The target was Kbp, a bacterial potassium-binding protein from Pseudomonadota.

Target sequence: MGLFNFVKEAGEKLWDAVHGSDDQSKKLQEHINKLGLPGAENVNVKVEDGKAVVTGEGLSQELKEKILIAAGNVAGITAVDDQIKTTQSEPEARFYQVKKGDTLSAISKEMYGDANQYNKIFEANKPMLTSVDKIYPGQTLRIPQ

The site consisted mostly of loops (K100 to T103, A115, N116 and V132 to P137), plus the helical residues S105, A106, K109 and Y118. The binder was an antibody Fv.

Starting design: VH: QVQLQESGPGLVKPSETLSLTCTVSGFSISDYNWHWVRQAPGKGLEWLGVINFNGITYYNTPFTSRLTISVDTSKNQFSLKLSSVTAADTAVYYCARLEDMTFDHWGQGTLVTVSS VL: EIVLTQSPDFQSVTPKEKVTITCRASQSVNSILHWYQQKPDQSPKLLIKHASELASGIPSRFSGSGSGTDFTLTINSLEAEDAATYYCQQSLGYPETFGQGTKLEIK

Predicted starting complex, target first:
Amino acid sequence: MGLFNFVKEAGEKLWDAVHGSDDQSKKLQEHINKLGLPGAENVNVKVEDGKAVVTGEGLSQELKEKILIAAGNVAGITAVDDQIKTTQSEPEARFYQVKKGDTLSAISKEMYGDANQYNKIFEANKPMLTSVDKIYPGQTLRIPQ
Amino acid sequence: QVQLQESGPGLVKPSETLSLTCTVSGFSISDYNWHWVRQAPGKGLEWLGVINFNGITYYNTPFTSRLTISVDTSKNQFSLKLSSVTAADTAVYYCARLEDMTFDHWGQGTLVTVSS
Amino acid sequence: EIVLTQSPDFQSVTPKEKVTITCRASQSVNSILHWYQQKPDQSPKLLIKHASELASGIPSRFSGSGSGTDFTLTINSLEAEDAATYYCQQSLGYPETFGQGTKLEIK
């Protein structure tokens, strides 16, 4: 999957600009681990100059994509380098960057032609999303097929 | 139990700023999106704007130059300021919580009269 | 902006009758349309969510139907306490909008 771009100013605030790469890597790893995603403990993250390099193997495509957006939706991260090896060939999700004024139902209408499928997007972004109403500008979401 | 309660002056002079506060109990204000809706006497409901859980706002188009919605997480409150008011801004003002795309909780409403 | 137009504006009704109120959206909202009841001097109260789902604690005489642009609120066997103004509302996108309201009066 290669390199993914993220909005630097958007997302979870885990560190100040004065923290070094080792501290940022540690805090990002803790953040991902706290999500409780199965297999997240098998994933290593390193942060250098706003880029998160994510390595691991034995993950499903869905779990990999959830980890990538969890790492990328962190303030200060501008890119995530996907070096995770998956176990099976699986359909890839699309990714959507939330704009000001978006609702999950409006995104569903844009991406599926059907606003009623907003819960499908919500489920695809759990546990990072805790509510269908809690999205923010600059956030990247998984849009499953 | 969830309670939303509007507070603020009931009388505001023309050209001044209308200022209201909604006090939330039963939930952390940072867990939801919070809205202001008003209703002029004898008229329907008018959506004013929202402040989301991250403090980002969206205002209804007619109010973009006059409306400010803000949050004070330490007091579990959010507020409305509407500048340069006229008699047309006389209304009952409601604060409301959005949940699952619906307004499931409303304050009791407070009448604000704009008069000399 | 999505404009919601209700019909009728007023209706004088007899208890136990069936009442139908319509809401038309200026563009499709799929099923992202909700109904509220507002009694005199009270805050609005959620009745129907997502076109047809009954909100918690709402009597089964209330029902909603429709999708796209045309929606209906139905009260089967009207009761005296149902005298109120009814609003449809969409939350597909900002700005959120309400219909102009339908006032029901009991004969």

Binder residues are marked HC (heavy chain) or LC (light chain) and numbered sequentially along each chain; unmarked residues belong to Kbp. All structures and effects on binding were computed rather than measured, with each verdict resting on how a predicted interface was rated. Each design was built on the best one so far, called the reference, and compared with it.

## Design 1

HC T57->D was predicted to be deleterious. This CDR-H2 threonine only grazed K100, whereas the aspartate made a backbone hydrogen bond to it. An acid near a lysine looks attractive, but no salt bridge appeared, and the contacts did not explain the decline.

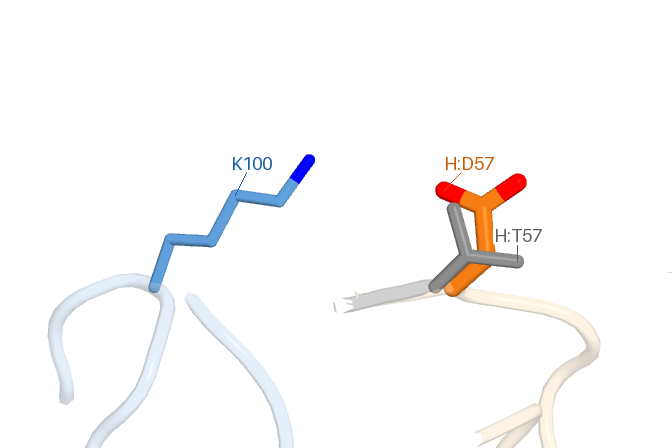
HC T57->D beside K100, with the old side chain in gray, the new one in orange and the target in blue. Dashes in these pictures mark polar contacts in a single prediction; the discussion ignores those that don't recur across predictions.

## Design 2

HC D31->R / LC I32->P was strongly disfavored by the calculation. In the reference, HC D31 formed a salt bridge with K134, and LC I32 lay against S105, A115 and Y118. The variant could not be placed reliably. Arginine may have repelled K134, or proline may have distorted CDR-L1, but the two effects could not be separated.

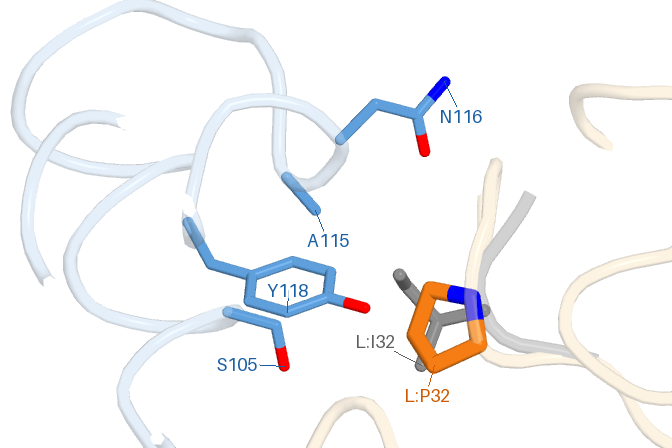
LC I32->P, overlaid on the reference pose, with S105, A115, N116 and Y118.

## Design 3

With HC N54->I, the modelled interface improved. The CDR-H2 asparagine had hardly reached Y136, while isoleucine packed against it. A nonpolar side chain probably suited the aromatic ring better than an amide did. This became the reference.

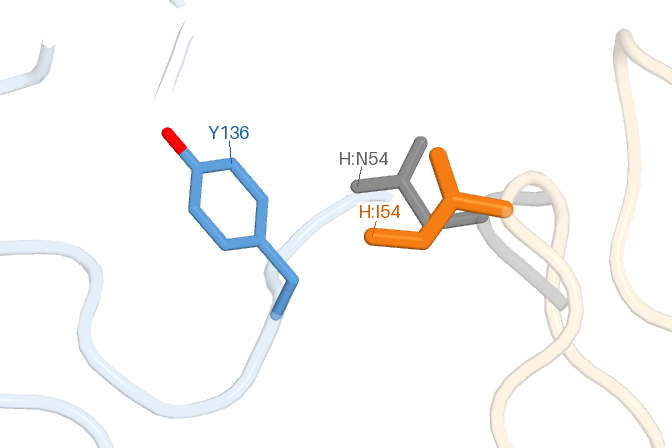
HC N54->I next to Y136.

## Design 4

LC S28->M / LC S91->E left predicted binding essentially unchanged. LC position 28 kept its hydrogen bond to K109, as might be expected of a backbone contact. In CDR-L3, LC E91 replaced glancing contacts with T103 and S105 with a backbone hydrogen bond to S105, while HC M101 lost its packing against L104. Neither substitution was kept.

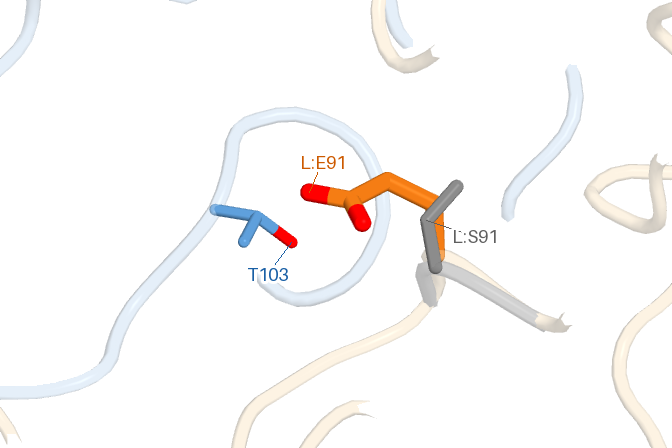
LC S91->E near T103.

## Design 5

LC V29->I / LC N30->G gave a better predicted binder. In CDR-L1, LC I29 just reached A115, where valine had made no consistent contact. LC N30 had packed against D114 and A115 and hydrogen-bonded to the A115 backbone; glycine merely brushed A115 and N116. Elsewhere, HC M101 exchanged L104 for V132, and LC L92 lost a backbone hydrogen bond to S105.

These contacts did not readily explain the gain, though glycine may have let the loop settle more comfortably. Both substitutions were carried forward.

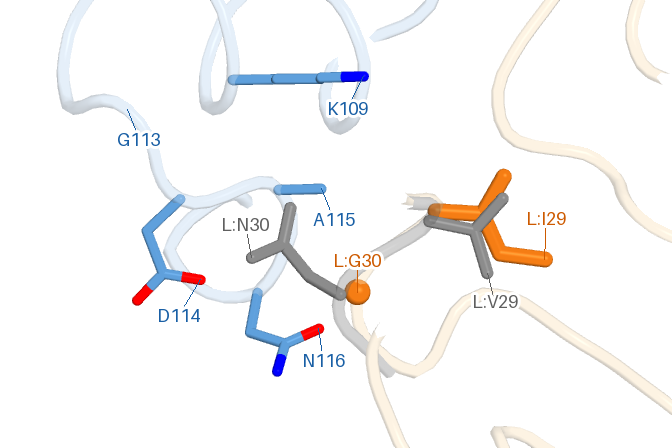
LC V29->I / LC N30->G with K109 and G113 to N116.

## Design 6

Predicted binding was reduced by HC I54->G / HC L98->G. The first substitution removed the packing against Y136, and the second left only a marginal contact between this CDR-H3 position and D133. HC E99 also came close to the like-charged D133, and HC T57 lost a backbone hydrogen bond to K100 that was present in this reference. New contacts with G101 and T103 apparently did not compensate. The result agreed with design 3, although either glycine could have contributed.

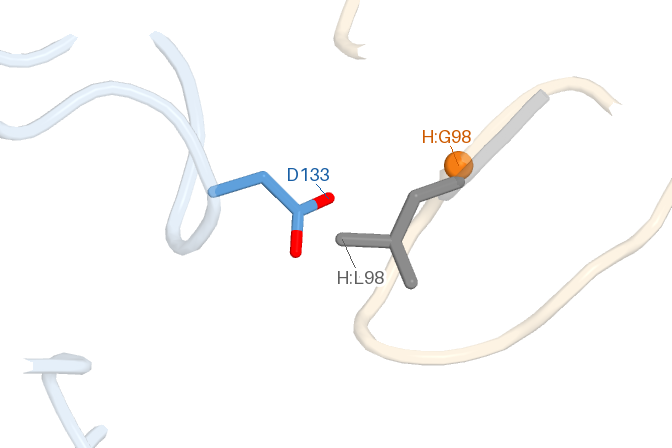
HC L98->G beside D133.

## Design 7

The modelled interface deteriorated sharply with HC M101->L / LC I32->Y. The CDR-H3 methionine had spanned S105, Y118 and V132; leucine retained only Y118 and the backbone hydrogen bond to D133. LC Y32 kept the isoleucine's contacts with S105 and Y118, added A115 and N116, and hydrogen-bonded to the A115 backbone. Further hydrogen bonds appeared elsewhere, so extra contacts were no guarantee of a better prediction. Leucine's shorter reach or tyrosine's bulk may have spoiled the fit around Y118.

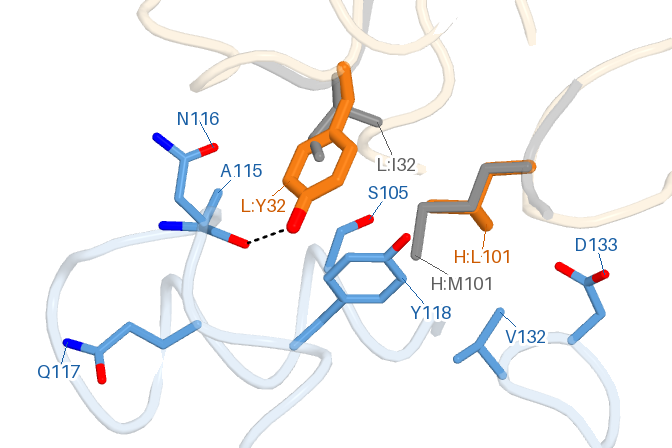
HC M101->L / LC I32->Y with target residues including S105, A115, Y118 and V132.

## Design 8

HC M101->V / LC L92->R was a much poorer predicted binder. Valine held the backbone hydrogen bond to D133 but lost all of the methionine's packing. LC R92 added backbone hydrogen bonds to S105 and A106 and packed against A115 instead of those two residues, while LC S28 lost its bond to K109. As in design 7, lost packing at HC position 101 was a plausible cause, but it was not tested alone.

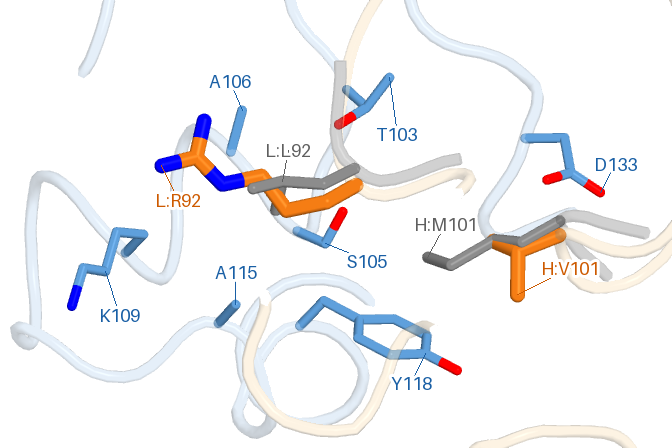
HC M101->V / LC L92->R with target residues including S105, A106, A115, Y118 and D133.

## Design 9

HC F53->E was predicted to be highly deleterious. The CDR-H2 phenylalanine had rested against K134 and I135, and the variant yielded no dependable binding geometry. Glutamate might in principle pair with K134, but this patch seemed to need the broad packing surface of a ring.

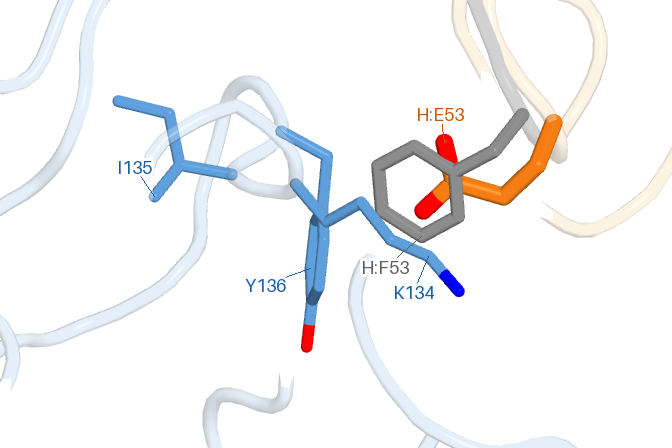
HC F53->E, overlaid on the reference pose, with K134, I135 and Y136.

## Design 10

The calculation favored HC T57->P / LC E96->F. Proline gave up the backbone hydrogen bond to K100 and only skimmed that residue. In CDR-L3, LC F96 lightly touched T103, where glutamate had had no stable target contact.

The new hydrogen bonds came from neighboring backbone: LC L92 to S105 and A106, and LC Y94 to G101. Phenylalanine may have seated CDR-L3 better, or proline may have stiffened CDR-H2. Neither could be credited alone, and both entered the reference.

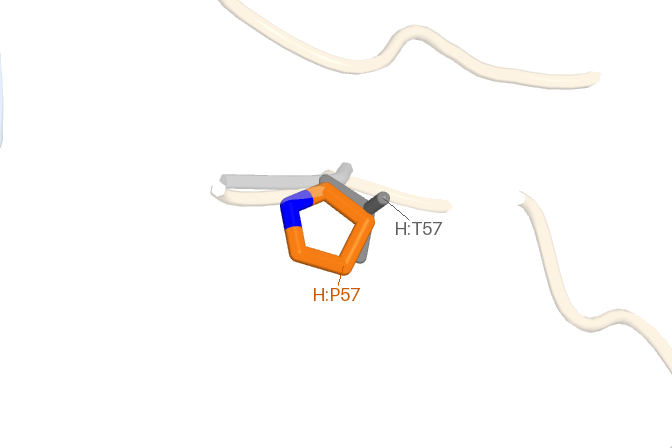
HC T57->P, with no target residue close enough to be drawn.

## Design 11

HC F53->S greatly reduced predicted binding. Phenylalanine had covered K134, I135 and Y136 in this reference, but serine reached only K134. The losses spread to the HC M101 contact with V132 and the hydrogen bonds from LC Q27 to K109 and LC L92 to A106. Together with design 9, this suggested that the ring helped position the whole Fv.

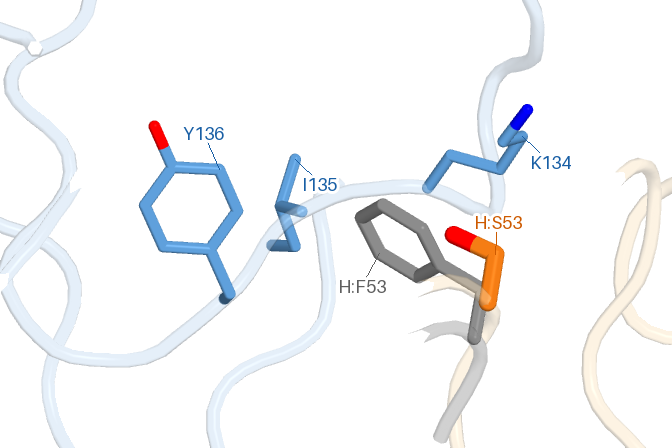
HC F53->S facing K134, I135 and Y136.

## Design 12

HC F53->Y / LC S31->M was predicted to be neutral. Tyrosine still packed against K134 and I135, trading the Y136 contact for a hydrogen bond to the K134 backbone. LC M31 kept the backbone hydrogen bond to N116 and replaced the serine's side-chain bond with packing. The outcome fitted a preference for an aromatic residue at HC position 53, but the reference stayed as it was.

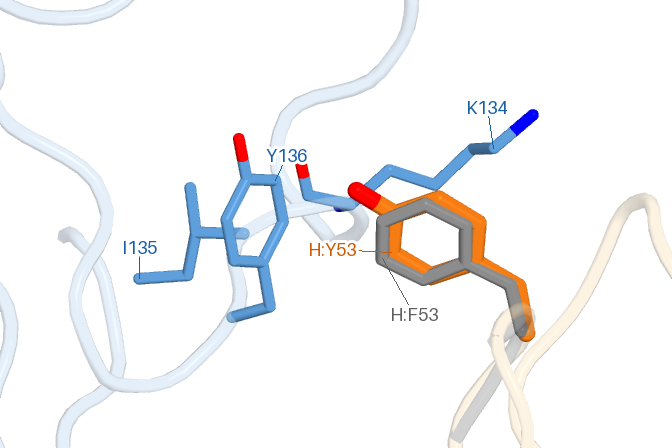
HC F53->Y alongside K134, I135 and Y136.

## Design 13

HC N33->H / LC I29->F was disfavored by the calculation. In CDR-H1, histidine preserved the hydrogen bond to the D133 backbone and added packing there. LC F29 made only faint contact with K109 and A115. CDR-L3 gained contacts, while LC Q27 lost its hydrogen bond to K109. Either larger side chain may have strained its loop, but the contacts gave no clear cause.

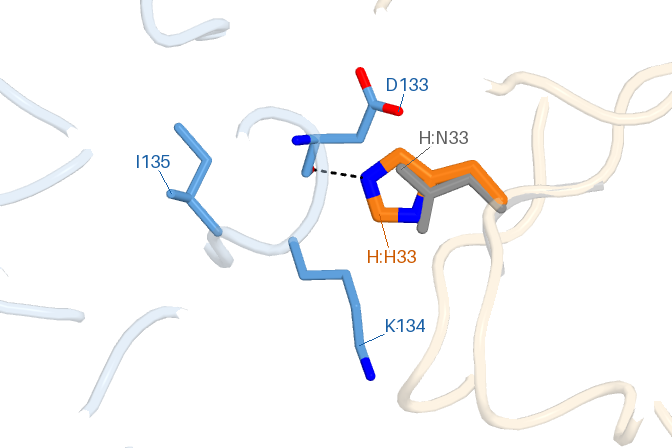
HC N33->H near D133, K134 and I135.

## Design 14

Predicted binding was about the same with HC L98->Q / HC M101->F. Glutamine maintained the packing against D133 and added a hydrogen bond to it. Phenylalanine kept all of the methionine's contacts and also reached T103. Unlike leucine and valine, it seemed large enough to cover this patch. The pair was not carried forward.

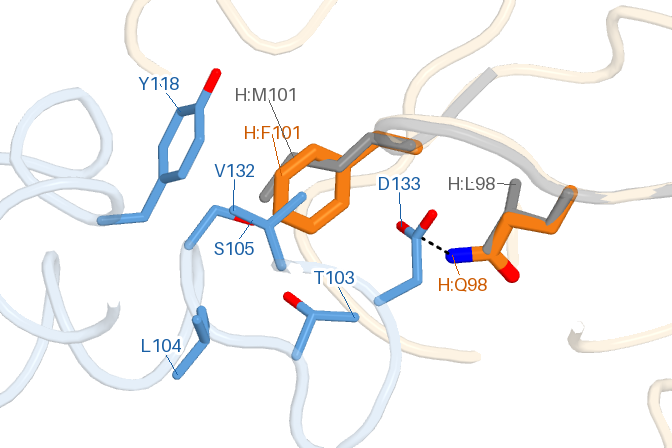
HC L98->Q / HC M101->F with T103, L104, S105, Y118, V132 and D133.

## What the predictions favored

Design 10 was the best overall, with a confidently modelled interface and far better predicted binding than the start. It carried HC N54->I / HC T57->P / LC V29->I / LC N30->G / LC E96->F.

Final design: VH: QVQLQESGPGLVKPSETLSLTCTVSGFSISDYNWHWVRQAPGKGLEWLGVINFIGIPYYNTPFTSRLTISVDTSKNQFSLKLSSVTAADTAVYYCARLEDMTFDHWGQGTLVTVSS VL: EIVLTQSPDFQSVTPKEKVTITCRASQSIGSILHWYQQKPDQSPKLLIKHASELASGIPSRFSGSGSGTDFTLTINSLEAEDAATYYCQQSLGYPFTFGQGTKLEIK

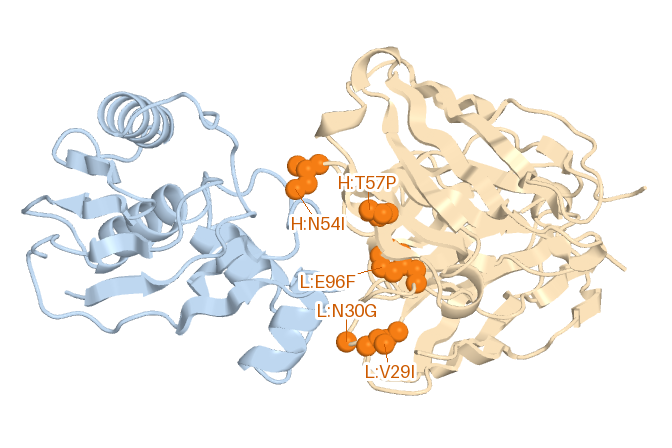
The final complex, with Kbp in pale blue, the binder in pale orange and side chains that differ from the start as orange spheres.

The predictions favored an aromatic ring at HC position 53 against K134 to Y136, with a hydrophobic neighbor at HC 54 on Y136; single substitutions supported both. Paired substitutions suggested methionine or phenylalanine at HC 101 to span S105, Y118 and V132, isoleucine beside it at LC 32, and leucine or glutamine at HC 98 against D133.

Around this packing, the best model placed hydrogen bonds from HC N33 and the CDR-H3 backbone to D133, from CDR-L1 to K109 and N116, and from the CDR-L3 backbone to G101, T103, S105 and A106. LC I29 with LC G30, and HC P57 with LC F96, were favored as pairs despite little direct contact, perhaps through loop shape.

The calculations argued against serine or glutamate at HC 53 and aspartate at HC 57. Less certainly, since each came with another substitution, they disfavored glycine at HC 54 or 98, leucine or valine at HC 101, proline or tyrosine at LC 32, arginine at HC 31 or LC 92, and rings at HC 33 or LC 29.